Editing a minibinder against an IrrE N-terminal-like domain

The target is an IrrE N-terminal-like domain-containing protein, possibly just one domain of it, and the binder is a 90-residue miniprotein.

Target sequence: MNYESLLEEADSQGIIIKERPLLANDGRIRGTQILIRQDMPDCQKACVLAEELGHYHTTTGDILDQSEASNQKQERTARLWAYHKMITLERLVAAKEAGCRNRYEVAEHLNVTEEFLQEAIHCYQAKYGKGLQKDDYLILFEPFNIYKLV

Starting binder: MSNFTREELLEILSGIFEAAGLSEEQINILKNLSKDQLQEVFDEIRSKMIYEPSPFNDGDEKVKVLPSSDDMEEIAKIAEKFNGEIIKNQ

Predicted complex (target, then binder):
């Protein structure tokens, strides 16, 4: 998954993506239009676009509450959607099989920023605990490590 | 039988103990154990891992999660017992 693939997917769903010289934010969504700050590396654009797509996919429907608590829940839901979209357990295993040895190399392999990967790992730790095994791989979240068990 | 070397087992187990929040002293005990003892500790961990549904691959996919903190403390006591046996037999 990379920025180009996300652009193609968004286009197929009727979502209009435009790159603009945004000053305050890296991205913004209004209806079916997403604006992305133009002067970012592609991996950063991919992360921002994934988050805006998260807002599109998780808030399309009834908007019932504009409170501070509801807005924070919406943000967490959109970020979780983005983490799941860009960083799956399958892709983490594929990064290890490609020879990635640390978080920086994994982030590069996944076409995401290291900060985005770190945030996603913290979220997965909250859902799965300290670590998990998927197929023949043990994934530890803090500190982040992947071991082949067989 | 595992295909791991002693050094590989030590690395994996040290990582698991650290991730589980066990103390540096508990982790250091692993360094004194034989390959067979490390393998037994590893087997005990695997026996206490449980399956949970994976929210990322909707449907039937499941993952094994690490044992609870209480179970990991119990497993650390097994390593301590092995270390105590080594000291007594020397």
């Amino acid at each position: 998954m990379n920025y180009e693939s996300l652009l193609e997917e968004a286009d197929s769903q009727g979502i209009i993506i435009k790159e603009r010289p945004l000053l305050a934010n890296d991205g913004r969504i209004r209806g079916t239009q997403i604006l992305i700050r133009q002067d970012m590396p592609d991996c950063q654009k991919a992360c921002v676009l994934a988050e805006e797509l998260g807002h599109y996919h998780t808030t399309t429907g009834d908007i019932l509450d504009q409170s501070e608590a509801s807005n924070q829940k919406q943000e967490r839901t959109a970020r979780l959607w983005a983490y799941h979209k860009m960083i799956t357990l399958e892709r983490l295993v594929a990064a290890k099989e490609a020879g990635c040895r640390n978080r920086y190399e994994v982030a590069e392999h996944l076409n995401v920023t290291e900060e985005f990967l770190q945030e996603a790992i913290h979220c997965y730790q909250a859902k799965y605990g300290k670590g998990l095994q998927k197929d023949d791989y043990l994934i530890l979240f803090e500190p982040f490590n992947i071991y082949k068990l067989v | 039988m595992s295909n791991f070397t002693r050094e590989e087992l030590l690395e994996i187990l040290s990582g698991i103990f650290e991730a589980a929040g066990l103390s540096e002293e508990q982790i250091n005990i692993l360094k004194n154990l034989s390959k067979d003892q490390l393998q037994e500790v590893f087997d005990e961990i695997r026996s206490k891992m449980i399956y949970e549904p994976s929210p990322f691959n909707d449907g039937d996919e499941k993952v094994k999660v690490l044992p609870s903190s209480d179970d990991m403390e119990e497993i650390a006591k097994i390593a301590e017992k092995f270390n105590g046996e080594i000291i007594k037999n020397q």

The site spans target helices bearing His84, Leu89, Tyr124 and Tyr128, a strand from Gly131 to Lys134, and a largely nonpolar stretch from Leu138 to Leu149. Residues mentioned here belong to the target if numbered 80 or above, and otherwise to the binder. All structures and binding effects are computed, not measured, and may be mistaken. Each mutant is compared with the parent sequence, the best design so far.

1. What does R46H+N57D+K64R do, given that Arg46 grazes target Gln133, Asn57 grazes His84, and Lys64 pairs its backbone with that of Gln133? The mutant comes out about level in the prediction, and the parent stays. His46 gains a hydrogen bond to Gln133, while Asp57 has no lasting contact. Arg64 keeps the pairing, which needs only main-chain atoms.

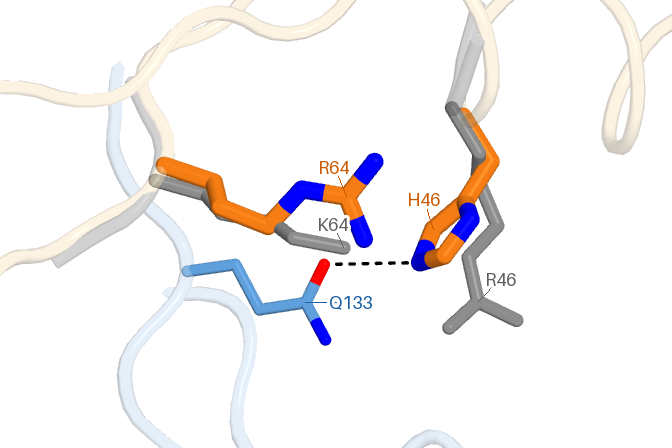
K64R and R46H beside target Gln133, with old side chains in gray, new ones in orange and target residues in blue. Here and below, any dashes link polar atoms that lie close in one sampled model; only those that persist from model to model count as bonds in the text.

2. In the binder's first helix, Ile12 rests against target Tyr147, and Ile16 against Leu138 and Leu140. How does I12V+I16A fare? It is predicted to bind worse. Val12 still reaches Tyr147, but Ala16 loses Leu138 and only skims Leu140. The shorter side chains probably leave this greasy surface poorly covered.

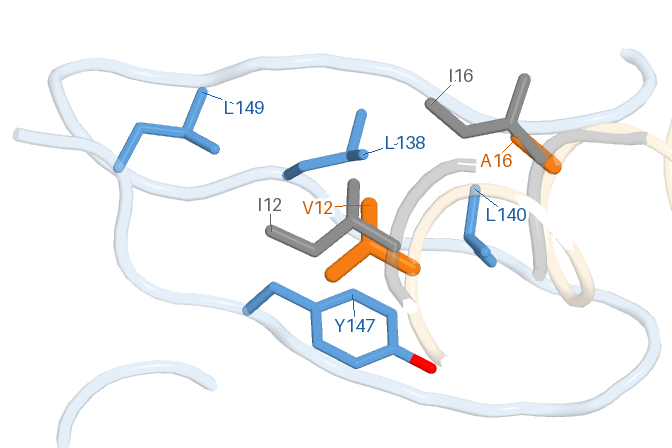
I12V and I16A with target Leu138, Leu140, Tyr147 and Leu149.

3. Ile12 meets target Tyr147, Lys64 pairs with Gln133, and Leu66 lies against Lys130 and Gly131, bonding backbone to backbone with the glycine. What follows from I12L+K64N+L66Y? The mutant falls far behind in the prediction. No reliable binding arrangement emerges, so contacts cannot explain the loss or single out an edit.

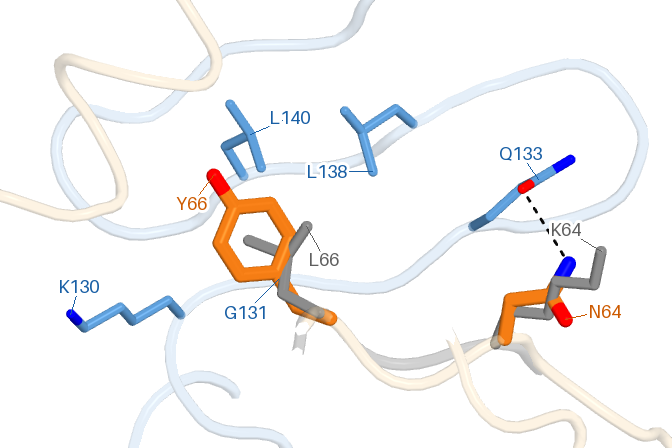
L66Y and K64N with target Lys130, Gly131, Gln133, Leu138 and Leu140.

4. What about F4K+R46K+K64Q, where Phe4 leans on target Lys148 and Leu149, Arg46 grazes Gln133, and Lys64 pairs with it? This mutant is predicted to bind more tightly and becomes the parent. Lys4 keeps Leu149 and hydrogen-bonds to the Lys148 backbone, Lys46 hydrogen-bonds to Gln133, and Gln64 preserves the pairing. Binder Met1 also reaches Leu149. Lysine offers both a nonpolar stem and a polar tip, which may suit position 4, though no edit is tested alone.

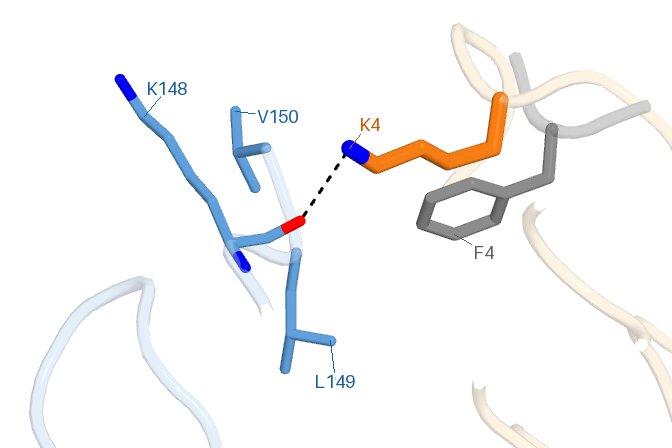
F4K with target Lys148, Leu149 and Val150.

5. Lys4 now engages target Lys148 and Leu149, while Ile16 touches Leu138. Where does K4F+I16V land? It underperforms in silico. Phe4 keeps Leu149 but cannot make the hydrogen bond, Met1 lets go, and Val16 touches Leu140 in place of Leu138. Both mutants that shorten Ile16 lose ground, suggesting that its bulk matters.

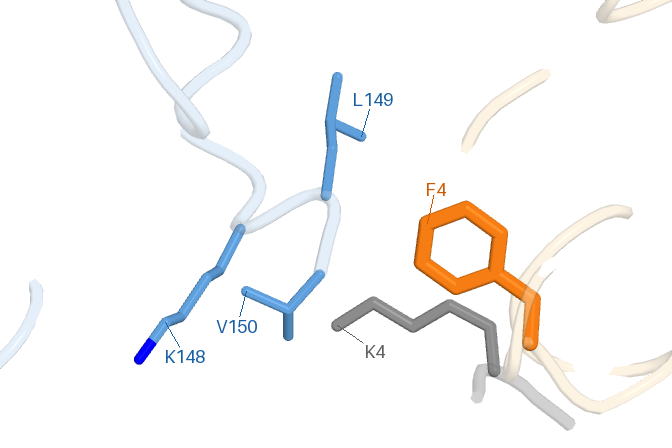
K4F with target Lys148, Leu149 and Val150.

6. How does the complex respond to K4F+N57W+Q64I, with Lys4 on target Lys148 and Leu149, Asn57 brushing His84, and Gln64 paired with Gln133? The edits are predicted to destabilize it greatly. Trp57 spreads across Thr88, Leu89, Tyr124 and Tyr128, and Ile64 keeps the pairing, but the hydrogen bonds from positions 4 and 46 vanish. The added nonpolar contact apparently does not make up for what is disturbed.

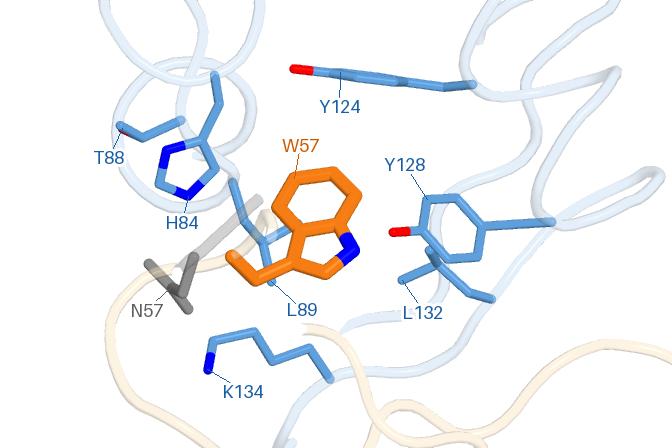
N57W among target His84, Thr88, Leu89, Tyr124 and Tyr128.

7. Ala20 just reaches target Lys130, and Pro67 has no regular partner. What is the effect of A20D+P67E? The mutant is predicted to bind far more weakly. Asp20 forms a salt bridge with Lys130 and Ser69 hydrogen-bonds to it, but Leu66 loses its contact with that lysine and Glu67 finds nothing. The new charge may displace useful packing, or the loop may miss proline's rigidity.

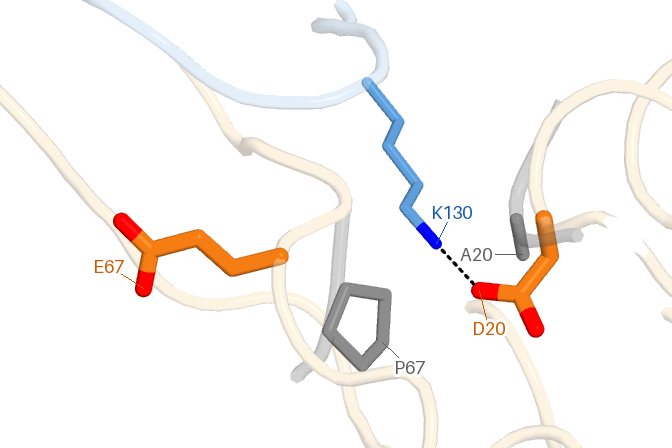
A20D and P67E around target Lys130.

8. What happens with P53N+V63I, when the Pro53 backbone hydrogen-bonds to target Tyr128 and Val63 sits against Leu132 and Lys134? Predicted binding is about unchanged, so the parent is retained. Asn53 loses the bond, Ile63 shifts to Tyr128, and binder Phe56 trades Thr88 and Leu89 for Leu80 and His84. This region seems to allow several comparable arrangements.

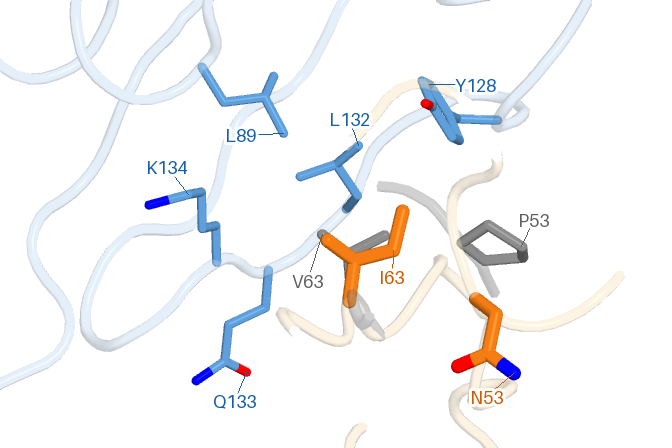
V63I and P53N with target Leu89, Tyr128, Leu132 and Lys134.

9. Met1 touches target Leu149, Gly15 skims Leu140 and Tyr147, and Ala20 skims Lys130. How does M1Y+G15W+A20E compare? It underperforms badly in silico. The model finds no dependable placement for the binder. Tryptophan in place of glycine could crowd the helix face, but no contacts are available to check that.

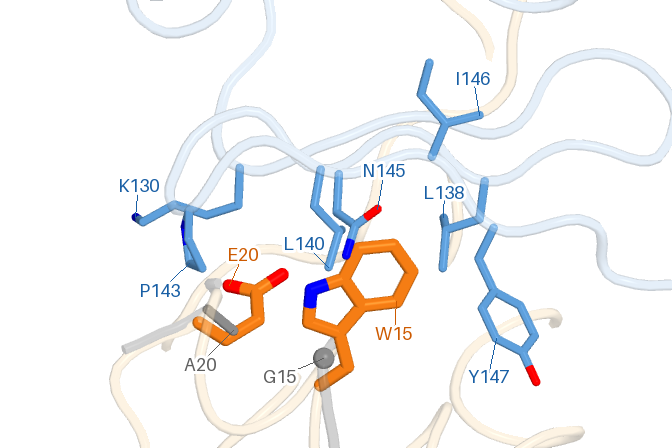
G15W and A20E with target Lys130, Leu140, Pro143 and Tyr147.

10. Glu61 forms a salt bridge with target Lys134, while Ser68 makes no lasting contact. What does E61W+S68D change? The prediction is roughly a tie, and neither edit is kept. Neither new residue engages the target, so this salt bridge appears dispensable, as solvent-exposed ones often are.

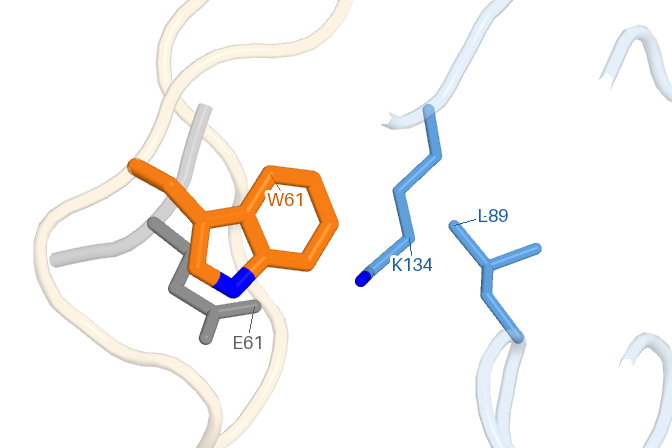
E61W with target Leu89 and Lys134.

11. Lys46 hydrogen-bonds to target Gln133, and Ser69 lightly touches Lys130. Where does K46D+S69V leave the design? It comes out behind in the prediction. Asp46 hardly reaches Gln133, Val69 has no partner, and Glu61 loses some contact with Lys134. Aspartate is probably too short to replace lysine here, while valine offers Lys130 no polar group.

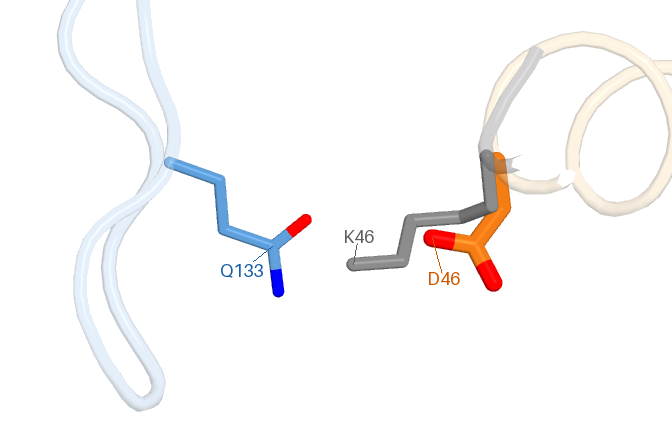
K46D beside target Gln133.

12. What comes of E18D+D58M, with Glu18 against target Pro143 and Asp58 lacking a regular partner? The mutant performs about equally in silico, and the parent stands. Asp18 still meets Pro143 and Met58 stays unengaged, while nearby loop contacts reshuffle. The shorter acid seems sufficient at position 18.

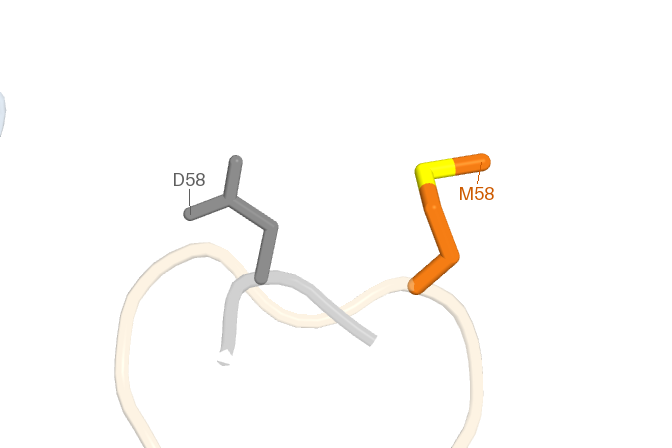
D58M, with the old binder laid onto the new pose and no target residue near enough to draw.

13. Lys4 holds target Lys148 and Leu149, and Pro55 nestles against Tyr124, Tyr128 and Leu132. How does K4D+P55I do? It is predicted to bind about as well and is not adopted. Asp4 and Met1 lose the target, but Ile55 touches Tyr124, Lys127 and Tyr128, and its backbone hydrogen-bonds to His84 and Tyr128. Gains and losses may cancel, or Lys4 may contribute little.

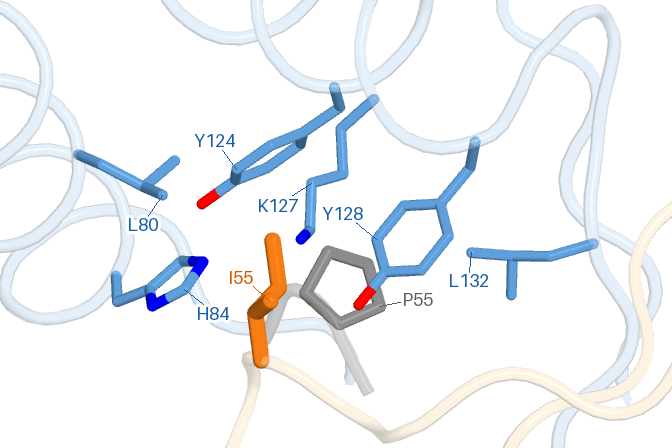
P55I with target His84, Tyr124, Lys127, Tyr128 and Leu132.

14. What does N57F+L66A bring, where Asn57 brushes target His84 and Leu66 covers Lys130 and Gly131? The mutant is predicted to bind much worse. Phe57 finds no stable contact, and Ala66 keeps the backbone bond to Gly131 but loses Lys130. Leucine's bulk may matter, although both mutants with an aromatic residue at 57 also fare poorly.

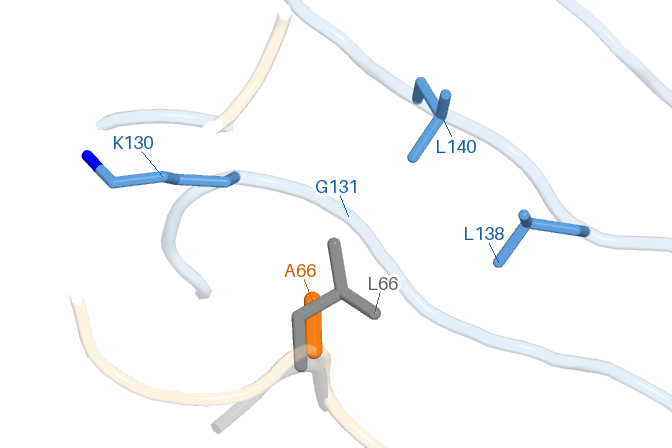
L66A with target Lys130, Gly131, Leu138 and Leu140.

15. In the binder's fourth helix, Ser69 grazes target Lys130 and Met72 has no lasting contact. What is the result of S69D+M72F? The pair is predicted to stabilize the complex, and this mutant becomes the parent. Asp69 forms a salt bridge with Lys130 while Phe72 lies against it. They plausibly serve the lysine's charged tip and hydrocarbon stem respectively, though their shares cannot be separated.

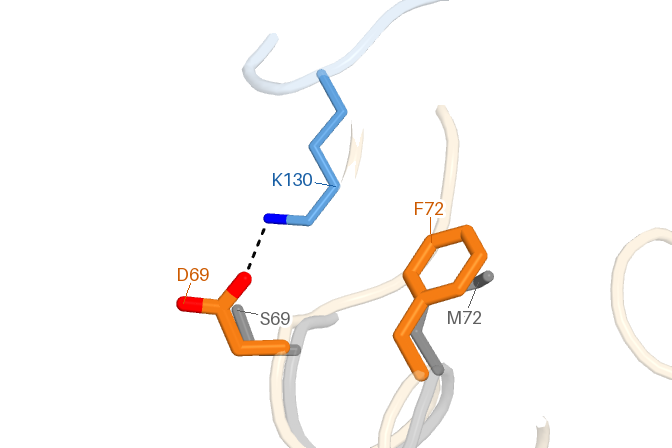
S69D and M72F around target Lys130.

16. Glu61 bridges to target Lys134 but sits near the like-charged Asp135, and Pro67 skims Lys130. How does E61L+P67D turn out? It is predicted to bind more weakly. Leu61 is unengaged, Asp60 takes over the bridge, and Asp67 touches Gly129. Val63 loses Leu132 and Lys134, and Leu66 trades its packing against Lys130 for a backbone bond. Since the earlier mutant lacking Glu61 holds level, replacing the proline is the likelier cause.

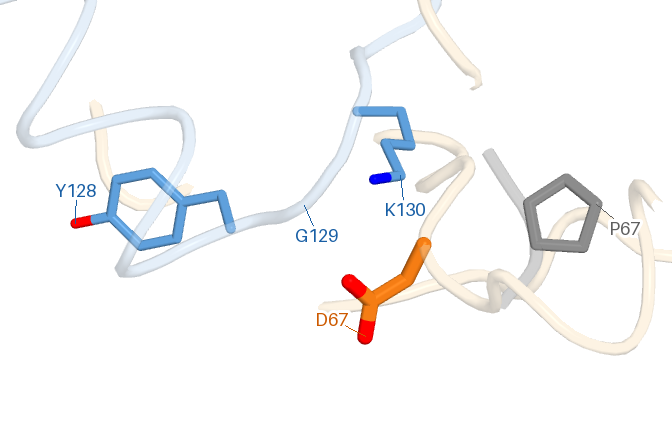
P67D with target Tyr128, Gly129 and Lys130, the old binder laid onto the new pose.

17. What happens with S54A+Q64K, given that Ser54 brushes target Leu89 and Tyr128 and Gln64 pairs with Gln133? The mutant outperforms the parent in silico and replaces it. Ala54 only grazes Tyr128, and Lys64 keeps the same pairing, so their own contacts explain little. The loop may simply settle better: Glu52 and Pro53 engage Tyr128 and Pro55 reaches Leu89, while Phe56 releases Thr88, Leu89 and Tyr124.

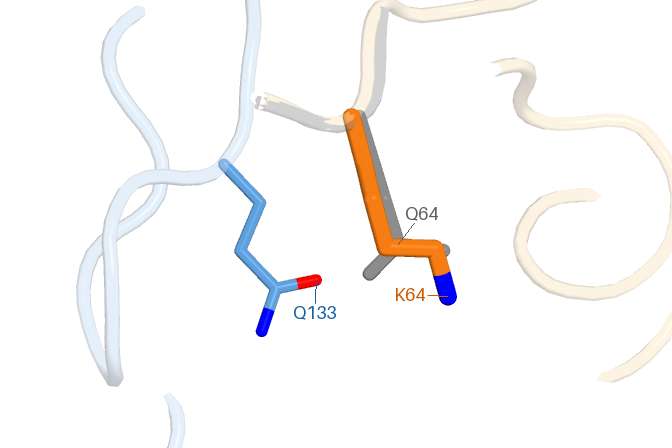
Q64K beside target Gln133.

18. The Pro53 backbone bonds to target Tyr128, and Phe72 lies against Lys130. How does P53L+F72E perform? It comes out far behind in the prediction. Leu53 keeps the bond, but Glu72 fails to engage Lys130 despite its opposite charge. Asn57 and Asp58 also lose hydrogen bonds to the backbones of His84 and Leu89. Both the missing ring and a shifted loop could contribute.

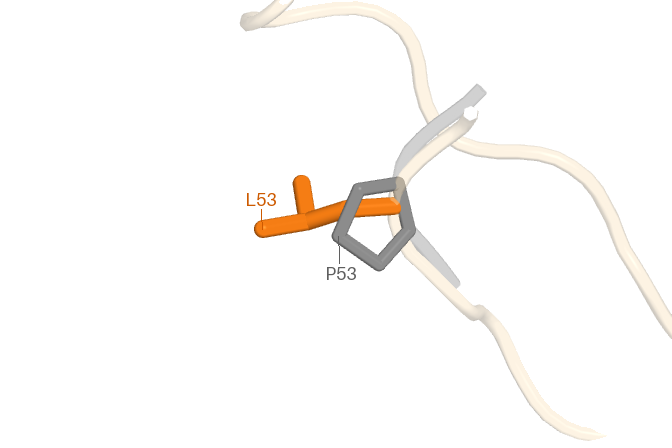
P53L, with no target residue near enough to draw.

19. Gly15 skims target Leu140 and Tyr147, and Ala19 rests on Leu140. What does G15Y+A19Y do? It is predicted to destabilize the complex severely. Tyr15 reaches Tyr147, and Tyr19 touches Leu140, Glu142 and Pro143, hydrogen-bonding to the proline's backbone. However, Glu11, Ile12 and Glu18 lose Tyr147, Leu149 and Pro143 respectively. The rings probably prop the helix away from the target.

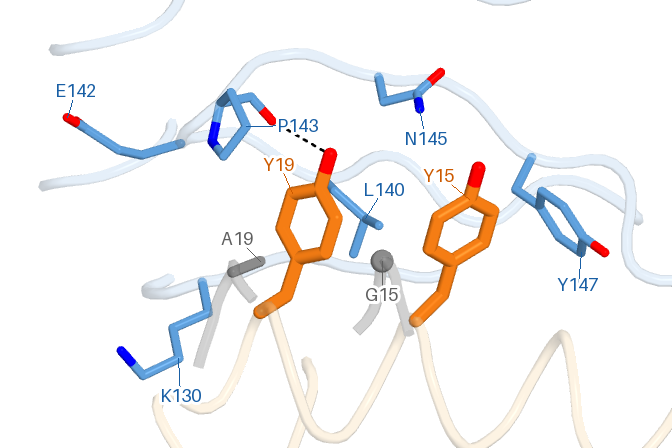
A19Y and G15Y with target Leu140, Glu142, Pro143 and Tyr147.

The best design is mutant 17, which carries F4K+R46K+S54A+S69D+M72F, with position 64 back at lysine. It is predicted to bind far better than the starting binder, and its interface is modelled with confidence.

Final binder: MSNKTREELLEILSGIFEAAGLSEEQINILKNLSKDQLQEVFDEIKSKMIYEPAPFNDGDEKVKVLPSDDDFEEIAKIAEKFNGEIIKNQ

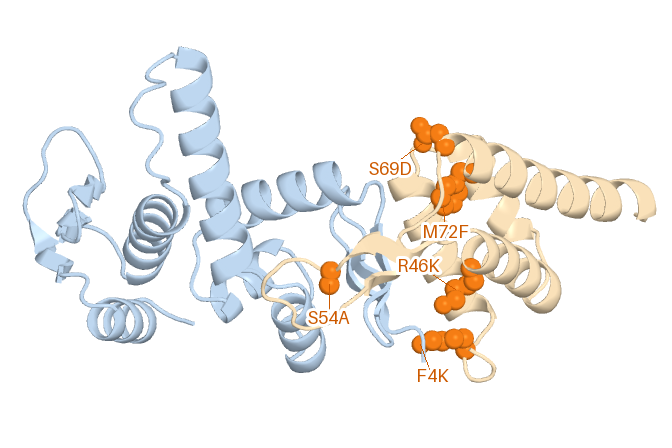
The final complex, with the target in pale blue, the binder in pale orange and side chains that differ from the start as orange spheres.

The predictions favor a close nonpolar fit over target Leu138, Leu140, Tyr147 and Leu149, supplied by binder Ile12, Ile16 and Phe42, with small residues at 15, 19 and 20. They favor backbone pairing from binder positions 64 and 66 to Gln133 and Gly131, with Leu66 and Pro67 retained. Target Lys130 appears best served by an acid at 69 together with an aromatic ring at 72. Lysines at 4 and 46 add modelled hydrogen bonds, while the binder segment from 52 to 58 covers Tyr128 and the target's helices and tolerates some variation.

The edits to avoid, judging from mutants that combine several, are shortening Ile16 or Leu66, placing large rings at 15, 19 or 57, and introducing acids at 20, 46, 67 or 72. In these predictions, a new contact is no assurance of a gain when existing ones are lost around it.